The target is a DUF5615 domain-containing protein.

Target sequence: MKLLLDENLPKRLKADLTPHEVYTVRDLGWNGIKNGELLKLMQKDEFDVLLTFDKNIQYQQNFQKYPLPVLVLNARDNTYLTLSQLVPQIIAVLNGTLQPGGTIVNI

Starting nanobody (VHH), numbered sequentially along the chain: QLQLVESGGGLVQAGGSLRLSCTASGSVYSMGWFRQGPGKEREFVAYILWHLDYTYYADSVKGRFTISRDNAKNTLYLQMNSLKSEDTAVYYCAAIDEEDLDRRVWGKGTRVTVSS

The predicted pose of the binder on its target:
Amino acid sequence: MKLLLDENLPKRLKADLTPHEVYTVRDLGWNGIKNGELLKLMQKDEFDVLLTFDKNIQYQQNFQKYPLPVLVLNARDNTYLTLSQLVPQIIAVLNGTLQPGGTIVNI
Amino acid sequence: QLQLVESGGGLVQAGGSLRLSCTASGSVYSMGWFRQGPGKEREFVAYILWHLDYTYYADSVKGRFTISRDNAKNTLYLQMNSLKSEDTAVYYCAAIDEEDLDRRVWGKGTRVTVSS
Repeated sequence: MKLLLDENLPKRLKADLTPHEVYTVRDLGWNGIKNGELLKLMQKDEFDVLLTFDKNIQYQQNFQKYPLPVLVLNARDNTYLTLSQLVPQIIAVLNGTLQPGGTIVNI
Repeated sequence: QLQLVESGGGLVQAGGSLRLSCTASGSVYSMGWFRQGPGKEREFVAYILWHLDYTYYADSVKGRFTISRDNAKNTLYLQMNSLKSEDTAVYYCAAIDEEDLDRRVWGKGTRVTVSS
């Protein structure tokens, strides 16, 4: 799958998801683009999933217009040491059936 | 410059087994196996995350294939059991370069043919 990591996620997570094609917002020069415009760009560039630490994205919804799966990483902080503990569960969710809109990923 | 060399491919009867090897010439962050069947796109088979000691597999090979490593030899293995004709492909080793986590490196591939 083609995955986008939101700018609040540690870059090192790219390498942990490597059967997938993974990009960061920074890789694409999309820094500072608001969620609605971001989802539109992702759809145009055929991205499959957004990964984010922004727990409010499910309330800022354009998912009816841009039906894109979003994985919301639920952790104490957004450091690599903390978020890497979610990698097995992220992989499990990606291998399952993904629904448009927010899915909370927990340990 | 990181290089990957695969070996162990060959002809085997359905139900049989093969073991593939991939030796890396330098430091790797992670390694795994992909394959490309006749007229198909390259597909994921199995991967291991070195630092998390975590392995994962494509659904089509779970229970039949086992990925492992030998750190002393800088070598990745794929044990393939209960082989099926649909496993016929060129198998490619892939790695993420520890010196550049954006860089994926591919081996030249090793051919596996499963006959009935």

All the effects described here are computed by evaluating the interface in predicted structures, and neither structures nor outcomes are measured.

The first mutant, Y29F, ranks worse than the starting nanobody, which stays as the parent. The binder's Y29 hydrogen-bonds to target R12, D16 and Y80 and rests against R12 and A15. Phenylalanine keeps the ring but has no hydroxyl, and the mutant cannot be placed on the target with confidence. That suggests the polar tip of the tyrosine helps locate the binder.

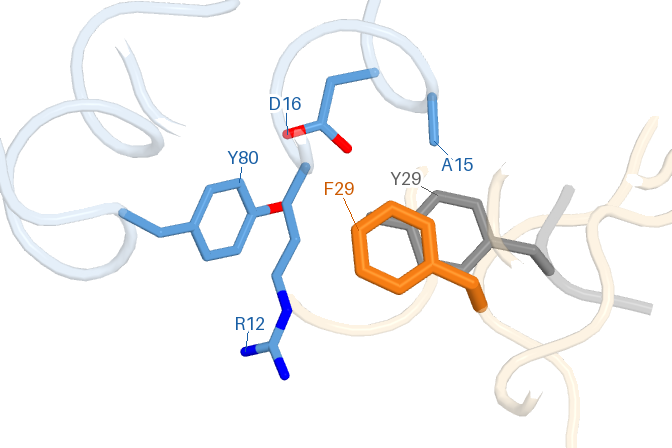
Y29F near target R12, A15, D16 and Y80, with the old side chain in gray, the new one in orange and target residues in blue. In every panel, a dashed line is a polar contact in that particular model; the text goes by what most predictions agree on, which may be fewer bonds.

Y56D also ranks worse. In the parent, the binder's Y56 lies against target P19 and I91, both nonpolar, whereas the mutant has no reliable binding position. Aspartate is short and costly to remove from water, so it is probably a poor substitute for a ring covering this patch.

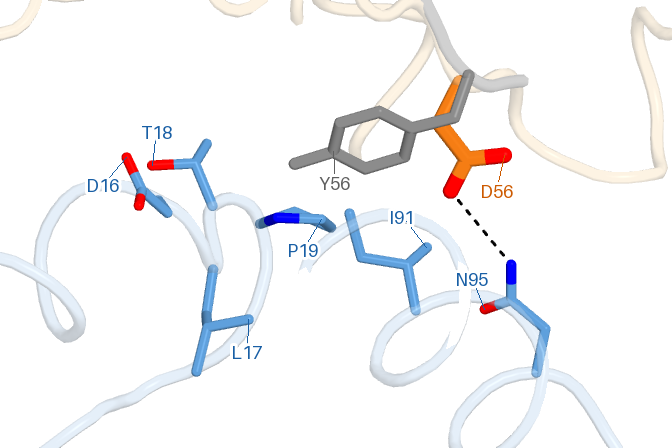
Y56D, shown with target residues including T18, P19 and I91.

With H51R, the design ranks far worse. The binder's H51 makes hydrogen bonds to target D16 and Y80, and with arginine the predicted docking becomes uncertain. A positive charge beside D16 sounds attractive, but arginine is much longer than histidine and may be unable to present its hydrogen-bonding groups in the same spot.

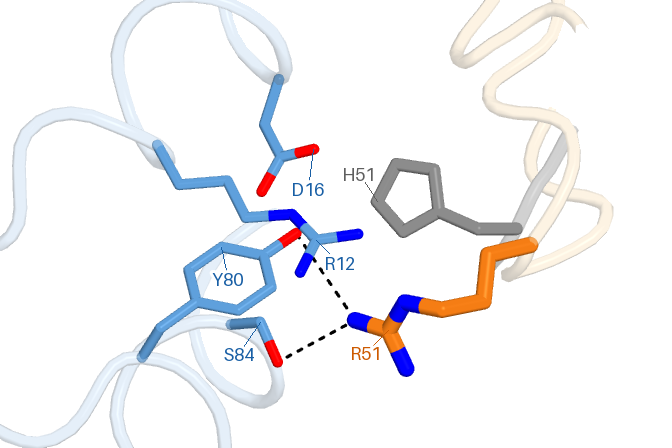
H51R beside target R12, D16, Y80 and S84.

L49K comes out far worse than the parent. The binder's L49 sits against target D16, yet lysine yields no dependable model of the complex, let alone a clear salt bridge. One possible reading is that this position is too enclosed to accommodate a charged group, even with an opposite charge nearby.

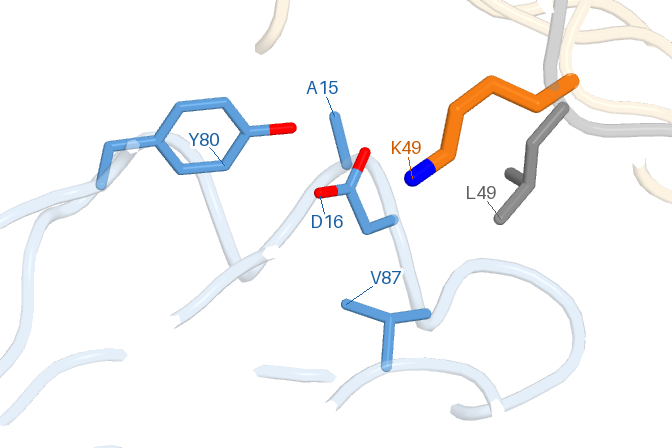
L49K overlaid on the parent's pose, with target A15, D16, Y80 and V87.

The triple mutant Y29N, S30R and L52I ranks far worse. It replaces the tyrosine that bonds to target R12, D16 and Y80, puts a long cation where serine had no consistent contact, and reshapes the side chain touching target V87. The prediction no longer settles on an arrangement, and the blame cannot be divided among the mutations.

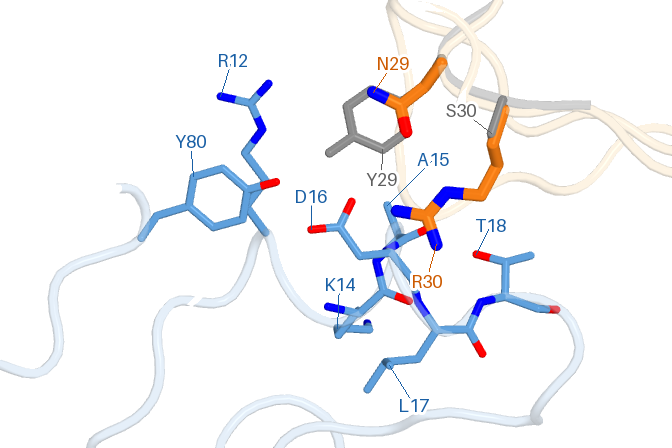
Y29N and S30R overlaid on the parent's pose, near target residues including R12, A15, D16 and Y80.

Combining Y29N, I96T and D102G likewise ranks far worse, with no trustworthy placement. Besides shortening the binder's residue 29, this trims the isoleucine that touches target T18 and deletes the carboxylate that forms salt bridges with target K11 and K14. Any of these could hurt, and this mutant doesn't separate them.

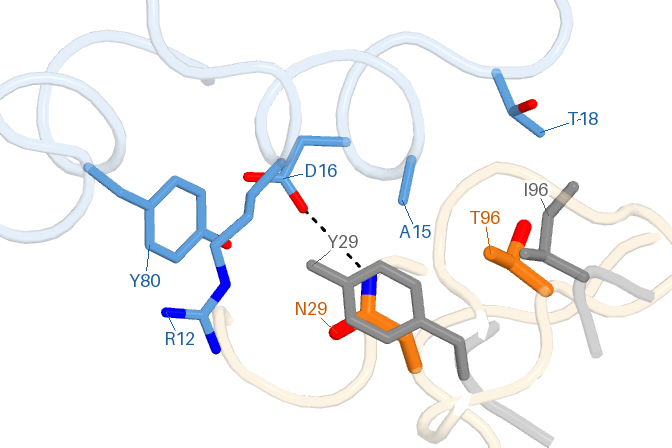
Y29N and I96T with target R12, A15, D16, T18 and Y80.

Y47F, Y56R and D102F together rank far worse. The parent has Y47 on target T18, Y56 on target P19 and I91, and D102 paired with target K11 and K14, while the mutant's contacts are too uncertain to read. It brings a charge to a nonpolar patch and a nonpolar ring to a charged one. Both are plausible problems, although Y47F cannot be cleared either.

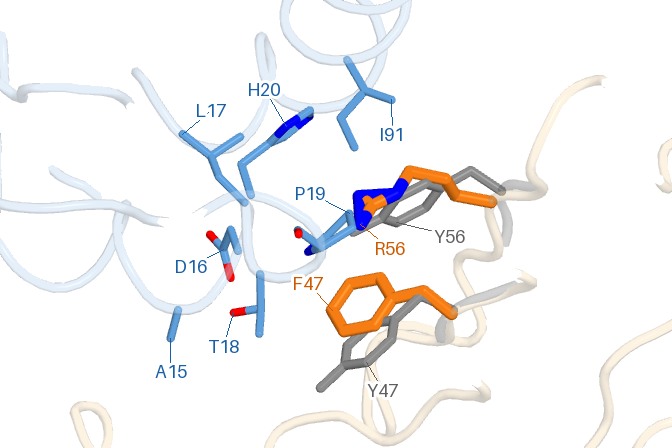
Y56R and Y47F superimposed on the parent's pose, with target residues including T18, P19 and I91.

S30H on its own ranks far worse. The binder's S30 has no persistent contact with the target, so a lost interaction doesn't explain why the docking becomes doubtful. The larger side chain might crowd the interface or disturb its neighbour Y29, but that is a guess.

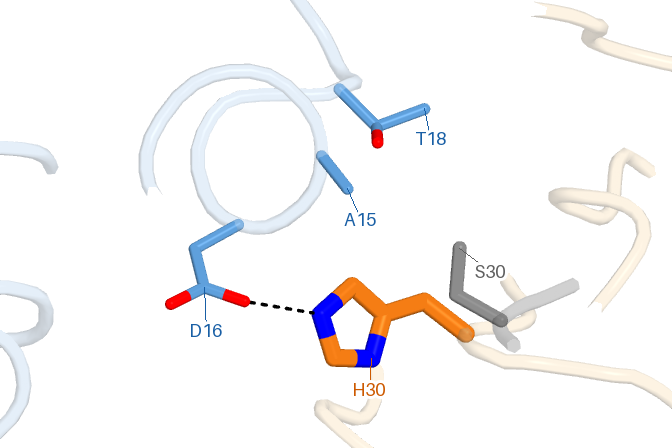
S30H near target A15, D16 and T18.

A mutant carrying L52S, Y56M and D102Q ranks far worse too. Serine offers less surface to target V87, methionine replaces the ring on target P19 and I91, and glutamine removes the charge facing target K11 and K14. No convincing complex emerges, perhaps because several supports are weakened at once.

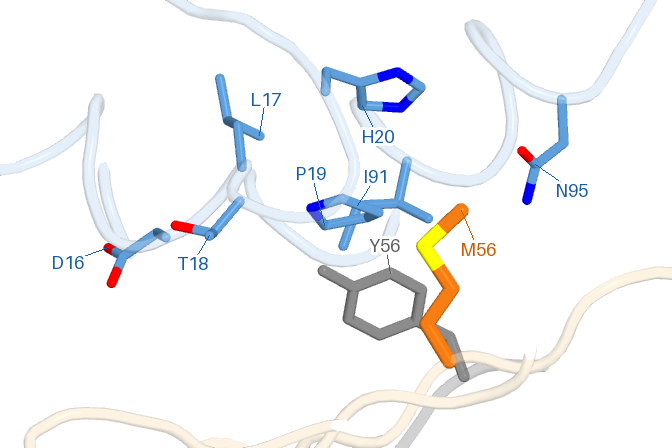
Y56M laid onto the parent's pose, among target residues including T18, P19, I91 and N95.

Y29M ranks far worse than the parent. Methionine has neither the ring nor the hydroxyl of the tyrosine, which rests on target R12 and A15 and hydrogen-bonds to R12, D16 and Y80, and the binder's position on the target becomes unclear. Since phenylalanine costs less here, the ring itself probably matters along with its polar tip.

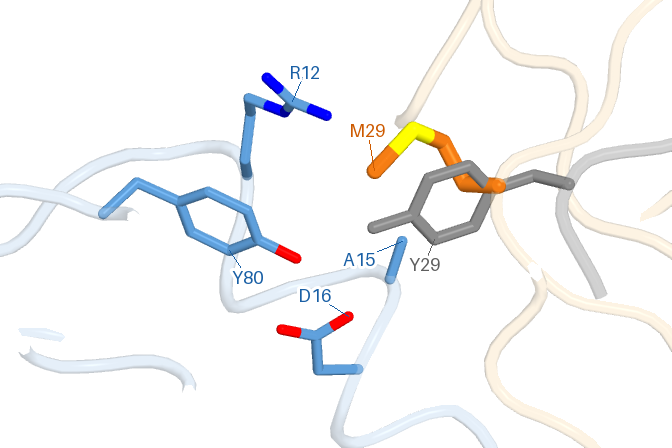
Y29M with target R12, A15, D16 and Y80.

T55S ranks far better and becomes the new parent. Neither threonine nor serine holds a contact with the target here, but the surrounding interface changes. The binder's F34 now meets target T18 and P19, and its Y56 trades packing against P19 for a hydrogen bond to the T18 backbone. Meanwhile binder I96 leaves T18, and binder R104 loses its bond to that backbone. Removing a methyl group seems to act indirectly, possibly by letting the adjacent Y56 settle differently.

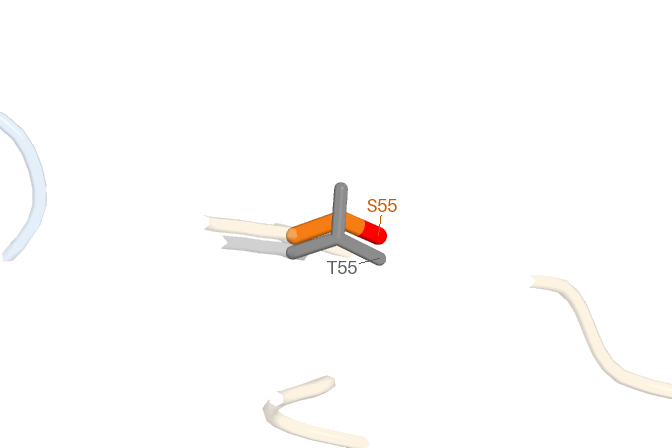
T55S, with no target residue close enough to be drawn.

On this new parent, L49D ranks far worse. Where leucine rested against target D16, there is now one negative charge close to another. Binder H51 loses its hydrogen bond to D16, binder F34 comes off target T18 and P19, and binder D102 ends up near the like charge of target D27. The binder's Y56 gains contacts with target P19 and N95, but these evidently don't compensate. Repulsion probably contributes, though since lysine also fares badly, the broader inference is that position 49 prefers an uncharged, nonpolar side chain.

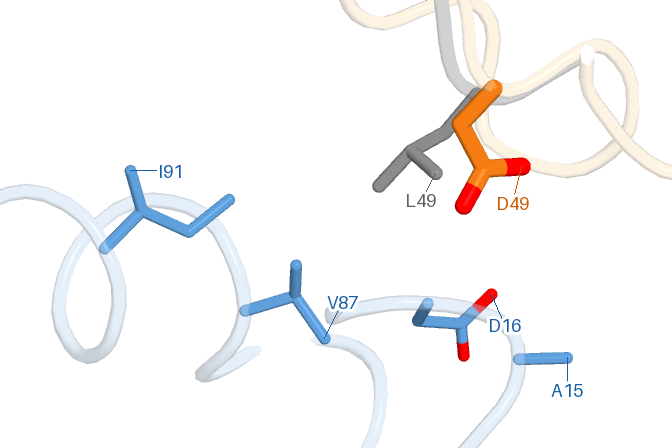
L49D among target A15, D16, V87 and I91.

Y54F ranks about the same as the parent and is not kept. Either ring at binder position 54 lies against target P88 and I91. The hydroxyl therefore looks dispensable on this nonpolar surface, in contrast to position 29, where the same substitution removes a group used for hydrogen bonding.

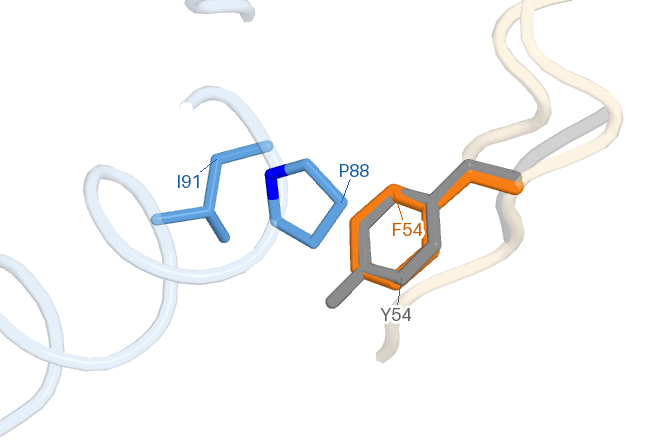
Y54F against target P88 and I91.

The W50F mutant ranks better, so it takes over as the parent, with T55S retained. Neither the tryptophan nor the phenylalanine makes lasting contact with the target, and the contacts offer no explanation. A smaller ring might help position the binder's flanking L49 and H51, which both touch target D16.

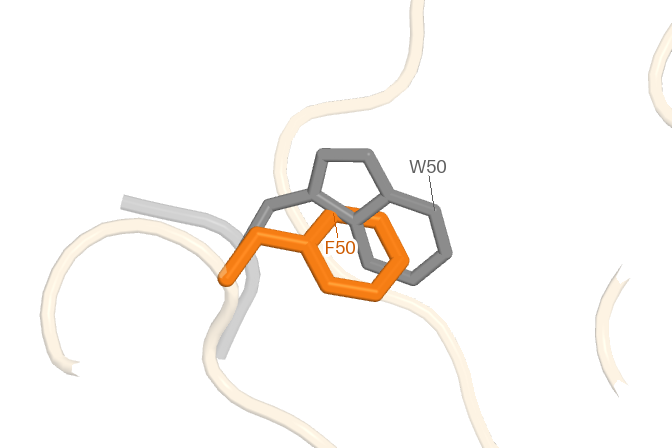
W50F, with no target residue near enough to appear.

V28T, Y54F and D102E together rank better, and all three are carried forward. In the current parent, the binder's D102 only grazes target K14, whereas glutamate, longer by one methylene, forms salt bridges with K11 and K14. Binder residue 28 has no stable target contact before or after, and F54 keeps the packing on target P88 and I91. The restored salt bridges are an appealing explanation, especially as Y54F alone made little difference earlier, but D102E is never tested alone and the gain belongs to the set.

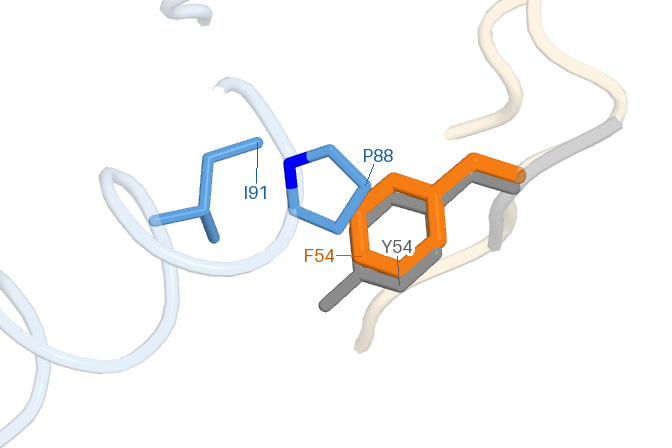
The Y54F mutation of this triple mutant, with target P88 and I91.

Making F54Y, Y56F and R104I gives a design that ranks far worse. Binder position 54 keeps its contacts. Without the hydroxyl, F56 cannot bond to the backbone of target T18, and its packing moves from T18 to P19 while staying on I91. Isoleucine at 104 gives up the arginine's hydrogen bond and packing with T18. Elsewhere, binder F34 loses target T18, binder D59 loses its bond to target N95, and binder I96 loses target A15. The retreat from T18 is a likely cause, though no single mutation is isolated.

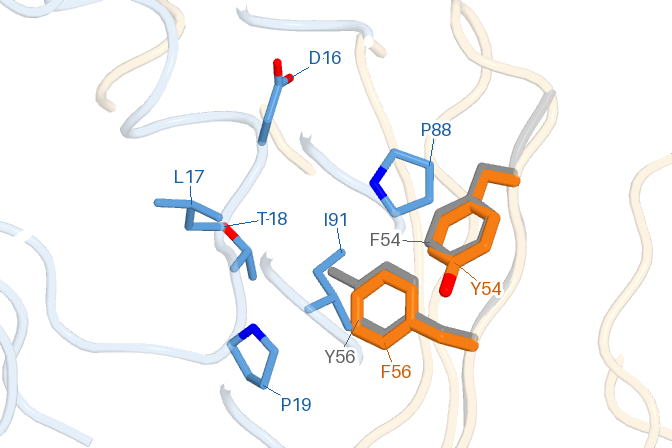
Y56F and F54Y with target residues including T18, P19, P88 and I91.

The combination of S30I, Y47N and F54Y ranks far worse. Locally it looks reasonable: I30 leans on target A15, which serine only brushed, N47 bonds to the backbone of target T18, and Y54 stays on target P88 and I91. However, the Y47 ring is gone from T18, and binder F34 and Y56 also stop packing there, with Y56 picking up target P19. The bond from binder D59 to target N95 disappears as well. A new hydrogen bond apparently cannot make up for the lost aromatic cover around T18, although the individual effects remain unresolved.

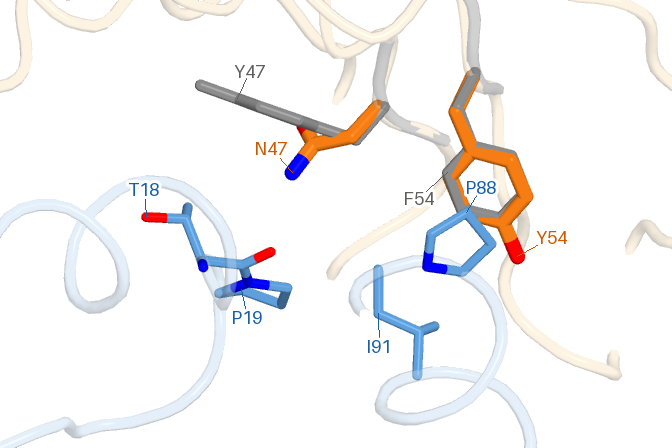
F54Y and Y47N beside target T18, P19, P88 and I91.

E102L ranks worse than the parent. Leucine still touches target K11 and K14, but only through packing, where glutamate formed salt bridges. The binder also loses the Y29 hydrogen bond to target R12, the D59 bond to target N95 and the packing of R104 on target T18. This single mutation suggests that the lysines are better served by a negative charge than by nonpolar bulk.

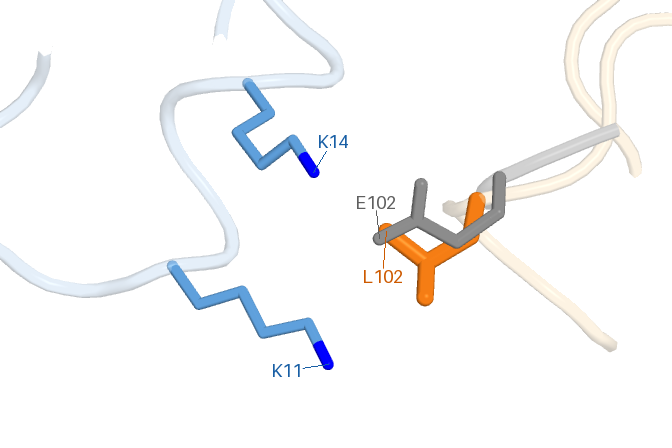
E102L next to target K11 and K14.

The best design overall carries V28T, W50F, Y54F, T55S and D102E. It ranks far better than the starting nanobody, and its interface is predicted with confidence.

Final sequence: QLQLVESGGGLVQAGGSLRLSCTASGSTYSMGWFRQGPGKEREFVAYILFHLDFSYYADSVKGRFTISRDNAKNTLYLQMNSLKSEDTAVYYCAAIDEEDLERRVWGKGTRVTVSS

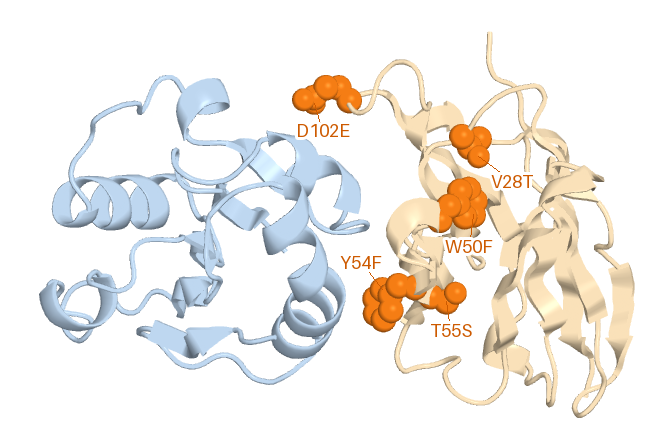
The whole final complex, with the target in pale blue, the binder in pale orange and the side chains that differ from the start as orange spheres.

For this target, the predictions favor a binder that matches the polar helical patch closely. That means tyrosine at binder position 29 to hydrogen-bond with target R12, D16 and Y80, histidine at 51 for D16 and Y80, and a nonpolar leucine at 49 alongside D16. An acidic side chain at 102, glutamate in the best design, pairs with target K11 and K14.

They also favor aromatic cover over the target's T18 and P19 loop, supplied by binder F34, F44, Y47 and Y56, with Y56 and R104 adding hydrogen bonds to T18. The nonpolar target residues V87, P88 and I91 are met by binder L52 and a ring at 54, where phenylalanine and tyrosine serve about equally. Binder I96 and L101 on target A15, and binder D59 bonded to target N95, complete the modelled interface. S55 and F50 are worth keeping in the binder even though neither contacts the target consistently.

The changes the predictions disfavor are a charge of either sign at binder position 49, arginine at 51, replacing the tyrosine at 29 or 56, and removing the acid at 102. Larger side chains at 30 also look risky, as do combinations that strip packing from target T18, even when they gain a contact somewhere else.